The binder covers a patch of the thiamine biosynthesis protein ThiS from Chloroflexota where a helix lies beside a strand. The helix offers a mix of polar, acidic and hydrophobic side chains, and the strand has an exposed backbone edge.

Target sequence: MIKIVINGLEQEMPEATTVKSYLDEMGFVGNYVAVAINGNIIDRKSFPEICFSNNDIVEIVRPVGGG

The binder is a nanobody, starting from this sequence: QVQLVESGGGLVQAGGSLRLSCAASGRTFSLYAMGWFRQAQGKEREFVATITYRLGIKYYTNSVKGRFTISRDDATNTVYLQMNSLKPEDTAIYYCAAKVPSDILLESLFTNYDYWGQGTQVTVSS

Predicted complex (target, then binder):
């Protein structure tokens, strides 16, 4: 298990949890989101390949607005 | 329909340990998460811990981190709360709860649970 912070919330998850697998479980499937890990924006094409690491600080933002 | 039955509550001395169990039955395949809430006499019900169904992602309220561990046995559809280093302030009715998926799950993991058990009393004496 690793500990990471996503949107200010500390949580524990299995090692080798990918960004895509996390988004799929948390109900982001079919939604467009932006992900930053430790301040670095992650390319959407890399979501299936990038795993979270212990102590990562992650921001997940769902674009909302006029358009 | 999902039914939740808690067990394992009781009286324990401060510093002691207790393990709560929550057996889920019915249409459990549609669940997203299961968790524990507690309500002390005269207080609002508060979130304690939750575990997600597929990946087993765990969240804890700050006051129990390092002392409580949530876990799940998929073969029996049972969620456990191992409570160590118990304090008198942990005295409460503990409720098992289950949540179905929604579009904004991260912000709602602490609220809006869909199914609730009847509760089990935990009393920690000094």
């Amino acid at each position: 298990m690793i500990k990471i912070v996503i949107n200010g919330l500390e949580q524990e998850m299995p090692e080798a949890t990918t960004v895509k697998s996390y988004l799929d479980e948390m109900g982001f499937v079919g939604n467009y989101v932006a992900v930053a890990i430790n301040g670095n924006i992650i390319d959407r094409k890399s979501f299936p390949e990038i795993c979270f690491s212990n102590n990562d600080i992650v921001e997940i933002v769902r674009p909302v607005g006029g358009g | 329909q999902v039914q939740l039955v808690e067990s394992g509550g009781g009286l324990v001395q401060a510093g002691g340990s207790l393990r709560l169990s929550c057996a889920a039955s019915g249409r459990t395949f549609s669940l997203y998460a299961m968790g524990w809430f507690r309500q002390a006499q005269g207080k609002e019900r508060e979130f304690v811990a939750t575990i997600t169904y597929r990946l087993g992602i765990k969240y804890y309220t700050n006051s129990v981190k390092g002392r409580f561990t949530i876990s799940r046995d998929d073969a029996t559809n049972t969620v456990y709360l191992q409570m160590n280093s118990l304090k008198p302030e942990d005295t409460a009715i503990y409720y098992c709860a289950a949540k179905v998926p929604s579009d904004i799950l991260l912000e709602s993991l602490f609220t809006n649970y869909d199914y609730w058990g009847q509760g089990t009393q935990v009393t920690v004496s000094s």

Its CDR2 loop initially spans target E25 on the helix and target Q11 and E12 on the strand, while CDR1 touches target E25 and M26 and CDR3 reaches target L9. Numbering is sequential along each chain, rather than by an antibody scheme, and residues belong to the binder unless marked as the target's. All structures and binding outcomes here are computed, and none has been measured. Each trial modifies the best design so far and is compared with it.

## Trial 1: Histidine at 52

What happens with T52H and S102L? T52 in CDR2 rests against target E25 and hydrogen-bonds to it, while S102 in CDR3 has no lasting contact.

The pair is predicted to impair binding severely, and no reliable pose emerges. A histidine ring may be too bulky for threonine's place, although the leucine could also contribute.

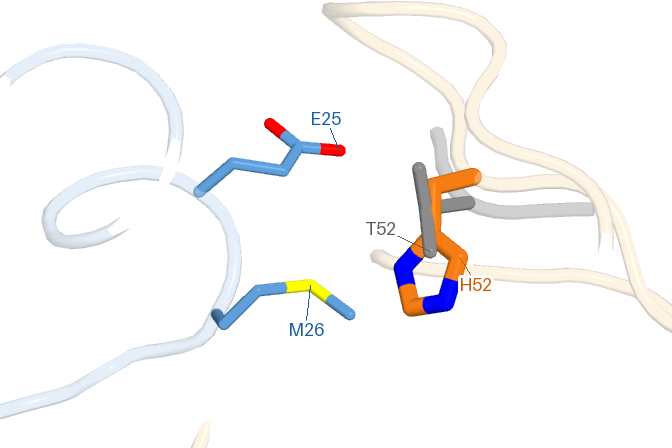
T52H is shown near target E25 and M26, with the old side chain gray, the new one orange and target residues blue. Here and below, any dashes link polar atoms that lie close in one sampled model; the text follows the consensus of the predictions, so the two can differ.

## Trial 2: Arginine at 52

How do T52R and L105Y fare? T52 hydrogen-bonds to target E25, and L105 in CDR3 only grazes target M26.

The result is computed to be highly unfavorable, with no dependable placement of the binder. Arginine complements glutamate's charge, but may be too long for a spot that threonine already reaches. The tyrosine's share is unknown.

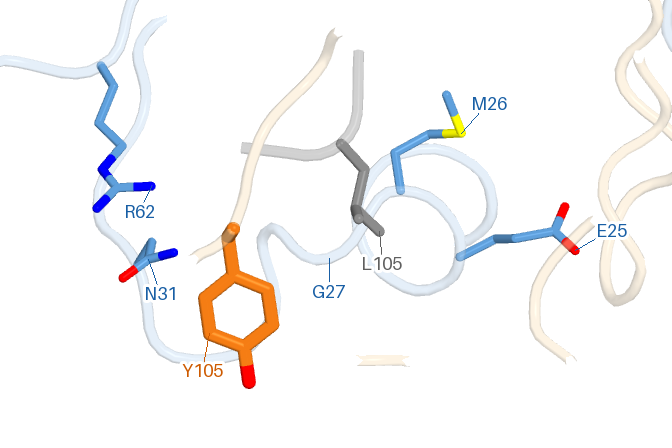
L105Y is shown near target M26, G27 and R62, with the variant laid onto the earlier design's pose.

## Trial 3: The CDR2 turn

What follows from R54H, G56N and D103S? R54 lies against target E25 and makes a backbone hydrogen bond to it. G56 brushes target M1, E12 and E25, and D103 brushes target G27.

Together they are predicted to impair binding. H54 keeps the backbone bond but loses the packing, N56 makes only glancing contacts, and S103 makes no steady one. Losing arginine's charge beside the glutamate, or glycine's freedom in a turn, could be responsible.

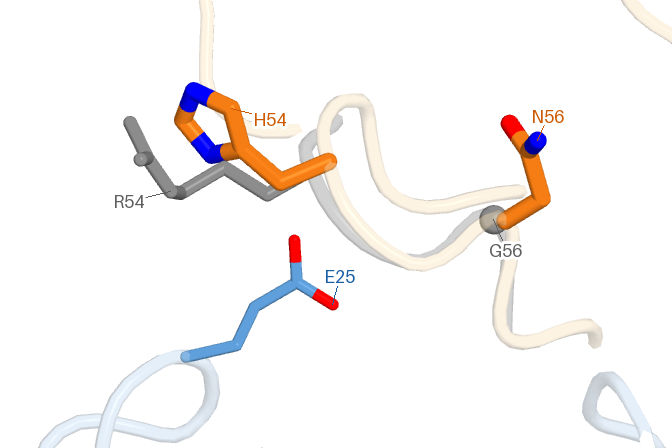
G56N and R54H are shown with target E25.

## Trial 4: Two smaller side chains

What do L55G and L105V do? L55 lies across target S21 and E25, with its backbone bonded to the glutamate, while L105 skims target M26.

Binding is predicted to suffer greatly, and the complex has no trustworthy pose. Glycine removes the side chain covering the helix and loosens the loop, making it the likelier cause.

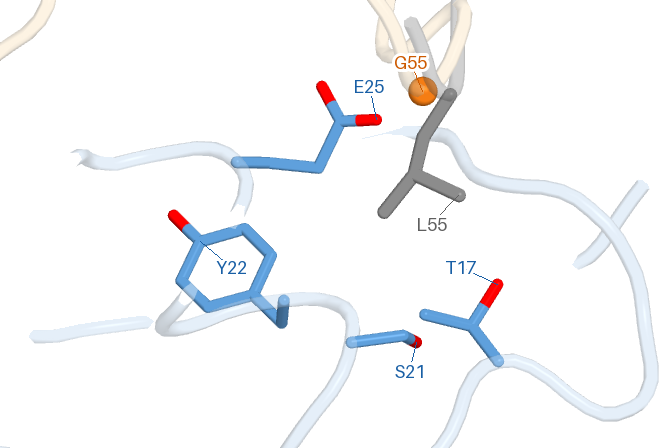
L55G is shown near target S21, Y22 and E25.

## Trial 5: Positions 58 and 105

How does the design respond to K58R and L105N? K58 touches target M1 and pairs backbone to backbone with target E12. L105 is marginally in contact with target M26.

These replacements are predicted to improve binding, and both are carried forward. R58 preserves lysine's contacts, and N105 skims target M26 and G27. Elsewhere, Y59 gains contact with target L9, and I104 with target M26. The benefit may come from neighbors settling more closely, but neither replacement can be credited alone.

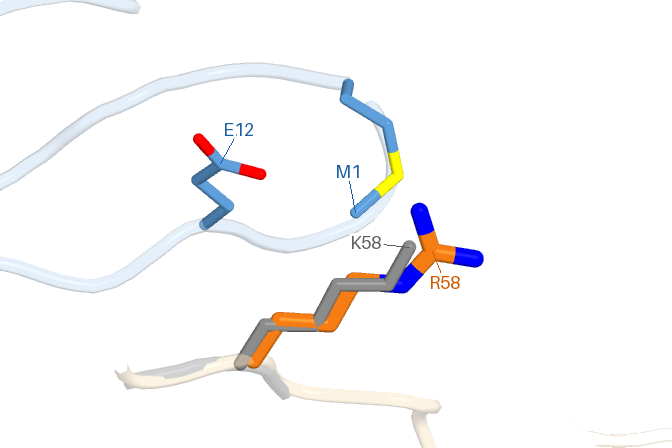
K58R is shown with target M1 and E12.

## Trial 6: Aromatics along the strand

What comes of R58Y and Y59F? R58 meets target M1 and the backbone of target E12. Y59 sits against target L9, Q11 and M26 and hydrogen-bonds to target Q11 and Y22.

This combination is computed to be strongly unfavorable. Y58 keeps the backbone pairing, but F59, lacking a hydroxyl, loses the hydrogen bonds as well as contact with target L9. Those losses may matter, as may removing a positive charge near acidic target E12.

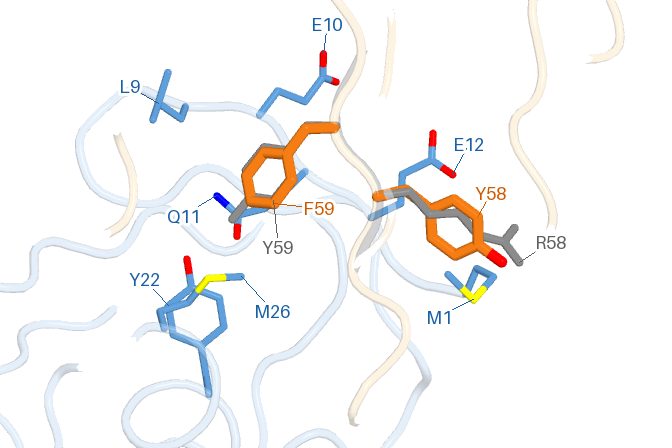
Y59F and R58Y are shown with target M1, L9, Q11, E12 and Y22.

## Trial 7: Leucines in two loops

What is the effect of L55F and L106V? L55 covers target S21 and E25. L106 in CDR3 nestles against target N7, M26 and F28, and its backbone bonds to that of target M26.

A large impairment of binding is predicted. F55 keeps leucine's contacts, whereas V106 touches target L9 and M26 but loses target N7, F28 and the backbone bond. Valine may be too short here, though the ring at 55 may also fit poorly.

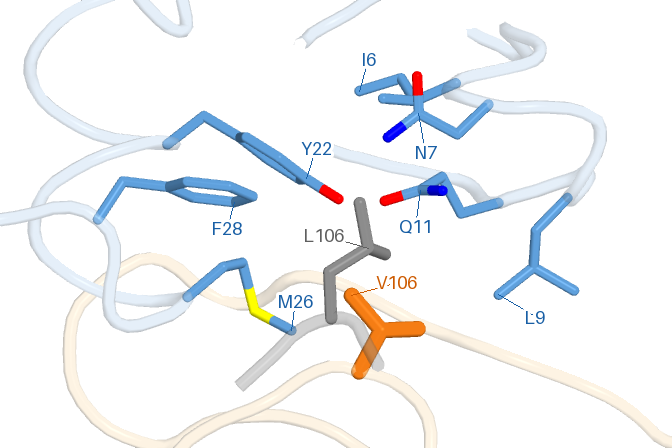
L106V is shown near target N7, L9, M26 and F28.

## Trial 8: Three positions in CDR2

Where do T52S, L55M and Y59W lead? T52 and L55 both engage target E25, L55 also touches target S21, and Y59 bridges target L9 and Q11 to target Y22 and M26.

The set is computed to be unfavorable. S52 retains the hydrogen bond, and M55 extends to target T17. W59 still bonds to target Q11 but gives up target Y22 and L9, suggesting that tryptophan copies tyrosine's role only in part.

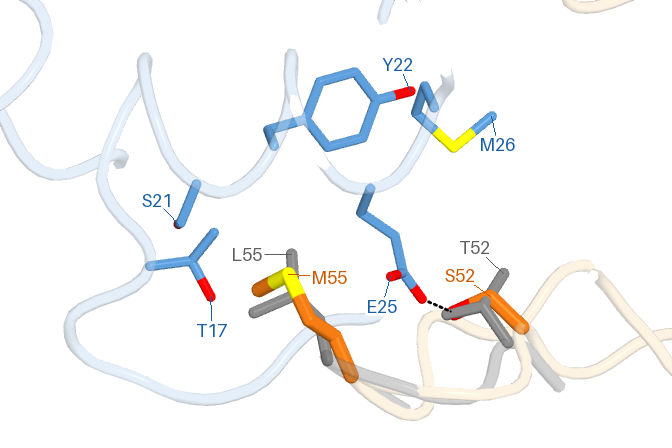
L55M and T52S are shown near target T17, S21 and E25.

## Trial 9: Acids and a tryptophan

How do Y53E, I57D and Y59W turn out? The backbone of Y53 bonds to target E25. I57 sits among target Q11, M13, Y22 and M26, and Y59 hydrogen-bonds to target Q11 and Y22.

They are predicted to impair binding greatly, leaving no credible pose. Aspartate would put a charge in a largely hydrophobic site, and E53 could repel target E25. Either may add to any cost of the tryptophan.

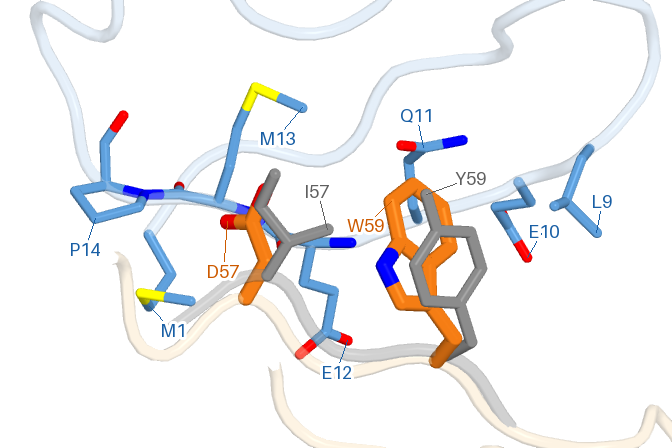
Y59W and I57D are shown near target L9, Q11 and M13, with the variant laid onto the earlier design's pose.

## Trial 10: CDR1 and position 53

What happens with Y32F, M34I and Y53S? In the best design so far, neither Y32 nor M34 in CDR1 consistently touches the target, and Y53 bonds to target E25 through its backbone.

The outcome is computed to be favorable, so all three replacements stay. S53 keeps the backbone bond and adds a side-chain hydrogen bond to target E25, while F32 and I34 make no steady contact. The small hydroxyl plausibly helps, but the CDR1 replacements could also act through loop shape.

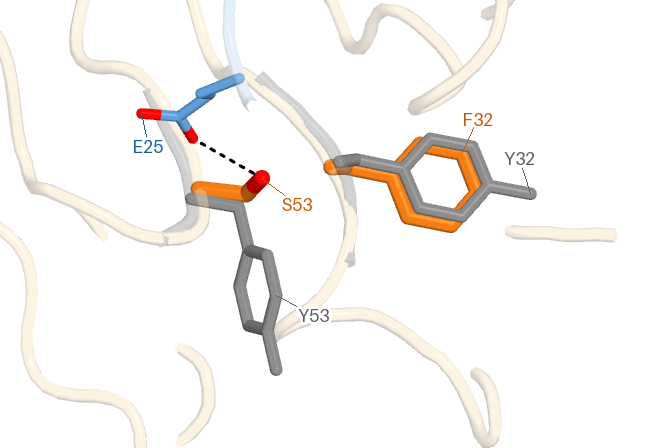
Y53S and Y32F are shown with target E25.

## Trial 11: Positions 55 and 57

What do L55E and I57L bring? L55 rests on target S21 and E25, and I57 on target Q11, M13, Y22 and M26.

Predicted binding is much impaired. E55 gains a hydrogen bond to target S21, but places a negative charge against target E25, which probably outweighs it. L57 also loses touch with target Q11.

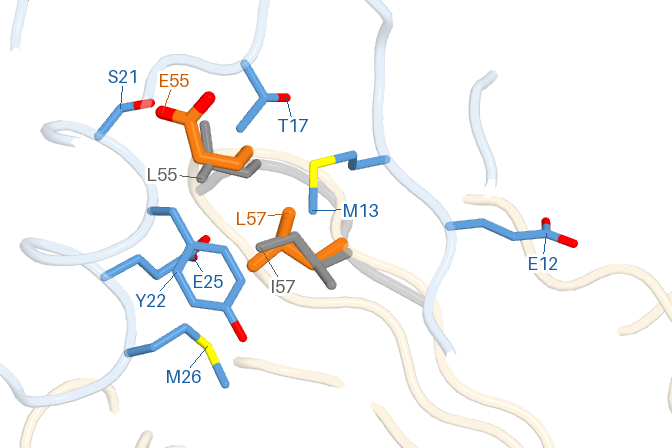
I57L and L55E are shown near target M13, S21, Y22 and E25.

## Trial 12: Valine, glycine and tryptophan

How does the design take T52V, L55G and F110W? T52 hydrogen-bonds to target E25, L55 covers target S21 and E25, and F110 in CDR3 leans on target L9.

The change is computed to be very unfavorable. V52 cannot make threonine's hydrogen bond, G55 keeps only its backbone bond, and S53 loses its bonds to target E25. W110 still meets target L9, so the weakened hold on the glutamate is the likelier explanation.

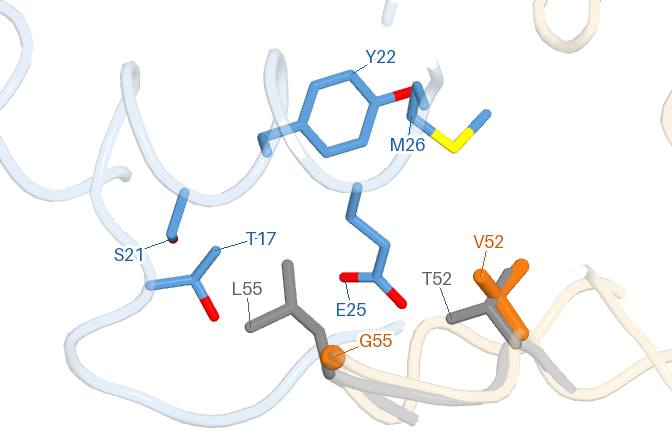
L55G and T52V are shown near target S21, Y22 and E25.

## Trial 13: Isoleucine and arginine

What results from L55I and L106R? L55 lies on target S21 and E25, while L106 contacts target N7, M26 and F28.

Predicted binding is essentially unchanged, and the replacements are not kept. I55 retains target S21 and the backbone bond to target E25. R106 lies along target M26 and G27, and F32 gains target E25 and M26. These contacts may offset the loss of hydrogen bonds from S53, Y59 and position 106.

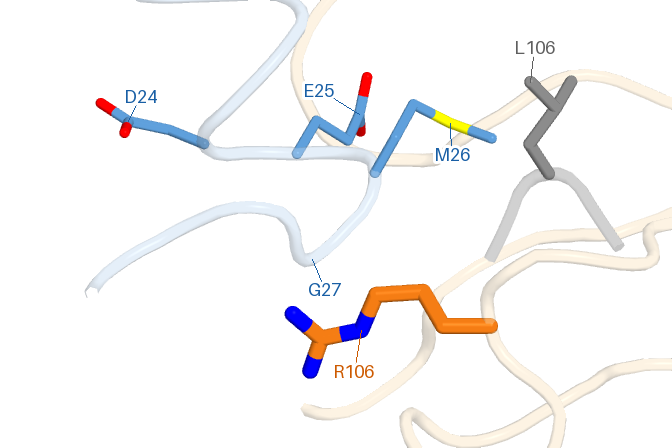
L106R is shown near target E25, M26 and G27, with the old binder laid onto the new pose.

## Trial 14: Positions 59 and 106

What about Y59D with L106V? Y59 touches target L9, Q11 and M26 and bonds to target Q11 and Y22. L106 meets target N7, M26 and F28.

The pair is predicted to impair binding sharply. D59 reaches only target Q11, V106 reaches only target M26, and S53 loses its bonds to target E25. Shortening both side chains probably leaves the hydrophobic patch poorly covered.

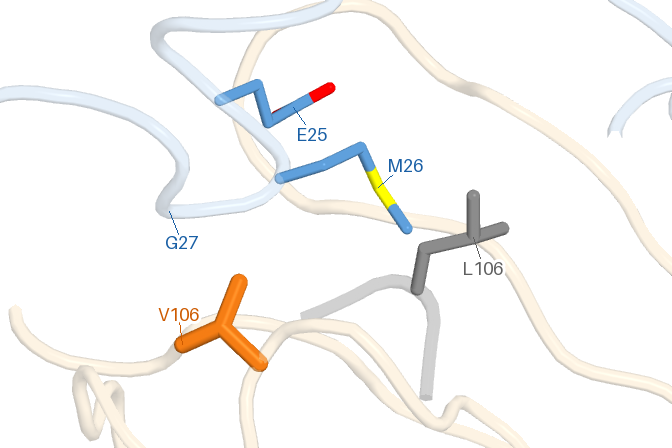
L106V is shown near target E25, M26 and G27, with the old binder laid onto the new pose.

## Trial 15: Positions 55 and 109

How do L55F and L109M compare with the two leucines? L55 contacts target S21 and E25, and L109 in CDR3 contacts target M26.

They are computed to be far less favorable. Both new residues keep those partners, but S53 loses its side-chain bond to target E25 and L106 its backbone bond to target M26. Phenylalanine now appears in two poor results, hinting that its bulk disturbs the fit.

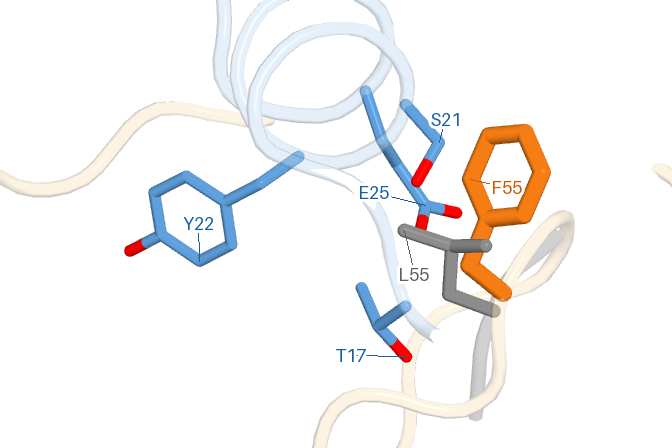
L55F is shown near target T17, S21 and E25.

## Trial 16: Methionine and valine

What follows from L55M and L106V? L55 lies over target S21 and E25. L106 touches target N7, M26 and F28, with a backbone bond to the methionine.

Binding is predicted to be heavily impaired. M55 adds target T17, while V106 loses target N7 and the backbone bond. Every variant with V106 fares badly, which casts suspicion on the short, branched side chain, although it is never tested alone.

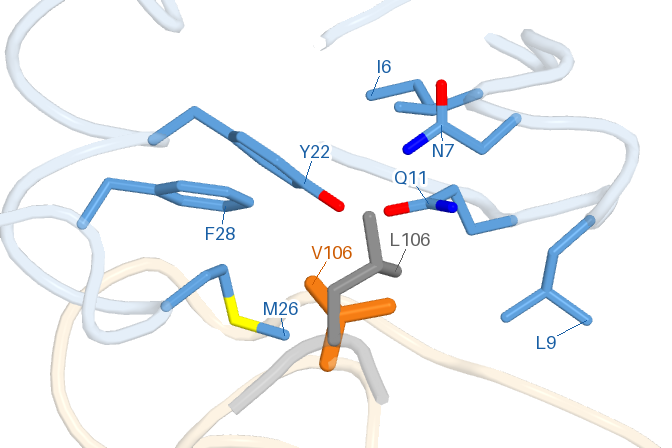
L106V is shown near target N7, M26 and F28.

## Trial 17: Prolines in CDR3

What do S102P and I104P do? S102 has no stable contact, and I104 rests against target E25.

The prolines are predicted to improve binding and are both retained. P102 meets target M26, while P104 lies against target F28 and R62 and makes a backbone hydrogen bond to the arginine. L106 gains target I6, and F32 gains target E25 and M26. Proline restricts the backbone and may hold CDR3 in a shape that suits this patch, outweighing the side-chain hydrogen bonds lost from S53 to target E25 and from Y59 to target Q11.

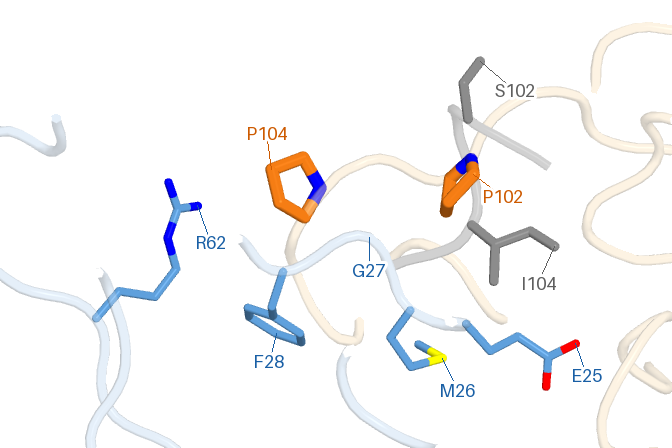
I104P and S102P are shown near target M26, F28 and R62, with the old binder laid onto the new pose.

## Trial 18: The flanks of CDR3

What is the effect of V100E and F110L? V100 has no persistent target contact, and F110 just brushes target L9.

The result is computed to be strongly unfavorable. Neither new residue steadily touches the target, while F32 loses target E25 and M26, and L109 loses target Q11. Direct contacts explain little here; the original residues may support the shape of the loops.

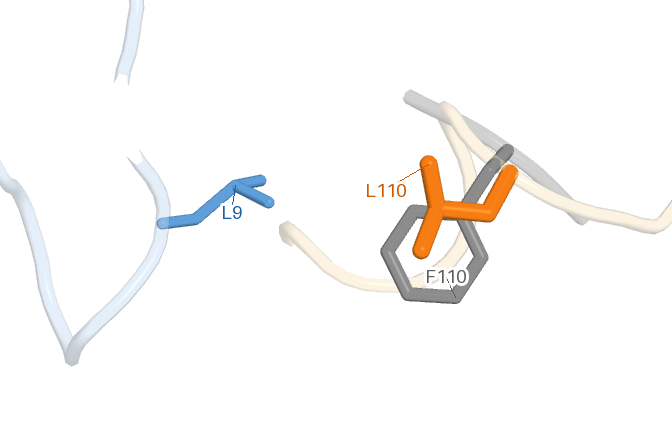
F110L is shown with target L9.

## The resulting design

The best design overall comes from trial 17 and carries Y32F, M34I, Y53S, K58R, S102P, I104P and L105N. It is predicted to bind far better than the starting design, with a confidently modelled interface.

Final sequence: QVQLVESGGGLVQAGGSLRLSCAASGRTFSLFAIGWFRQAQGKEREFVATITSRLGIRYYTNSVKGRFTISRDDATNTVYLQMNSLKPEDTAIYYCAAKVPPDPNLESLFTNYDYWGQGTQVTVSS

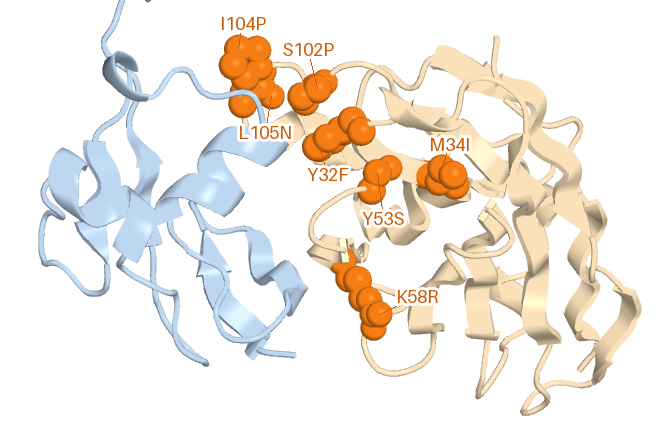
The whole final complex is shown with the target pale blue, the binder pale orange and the side chains that differ from the start as orange spheres.

## What this target wants

The predictions favor a close-fitting CDR2 around target E25, with a small hydroxyl-bearing residue at 52, backbone hydrogen bonds from 54 and 55, and leucine or perhaps isoleucine at 55. Toward the strand, they favor hydrophobic I57, a basic residue at 58 whose backbone pairs with target E12, and tyrosine at 59. Framework K65 supplies a salt bridge to target E10.

Around target M26 and F28, the predictions favor nonpolar cover from F32, P102, P104, L106 and L109. Position 106 seems to need reach, since arginine is tolerated in one combination, and V100 and F110 appear worth keeping despite their little direct contact.

The predictions disfavor variants with acids in CDR2, bulky residues at 52, glycine, phenylalanine or methionine at 55, substitutes for Y59, or valine at 106. Because every trial combines replacements, these preferences for single positions remain inferences.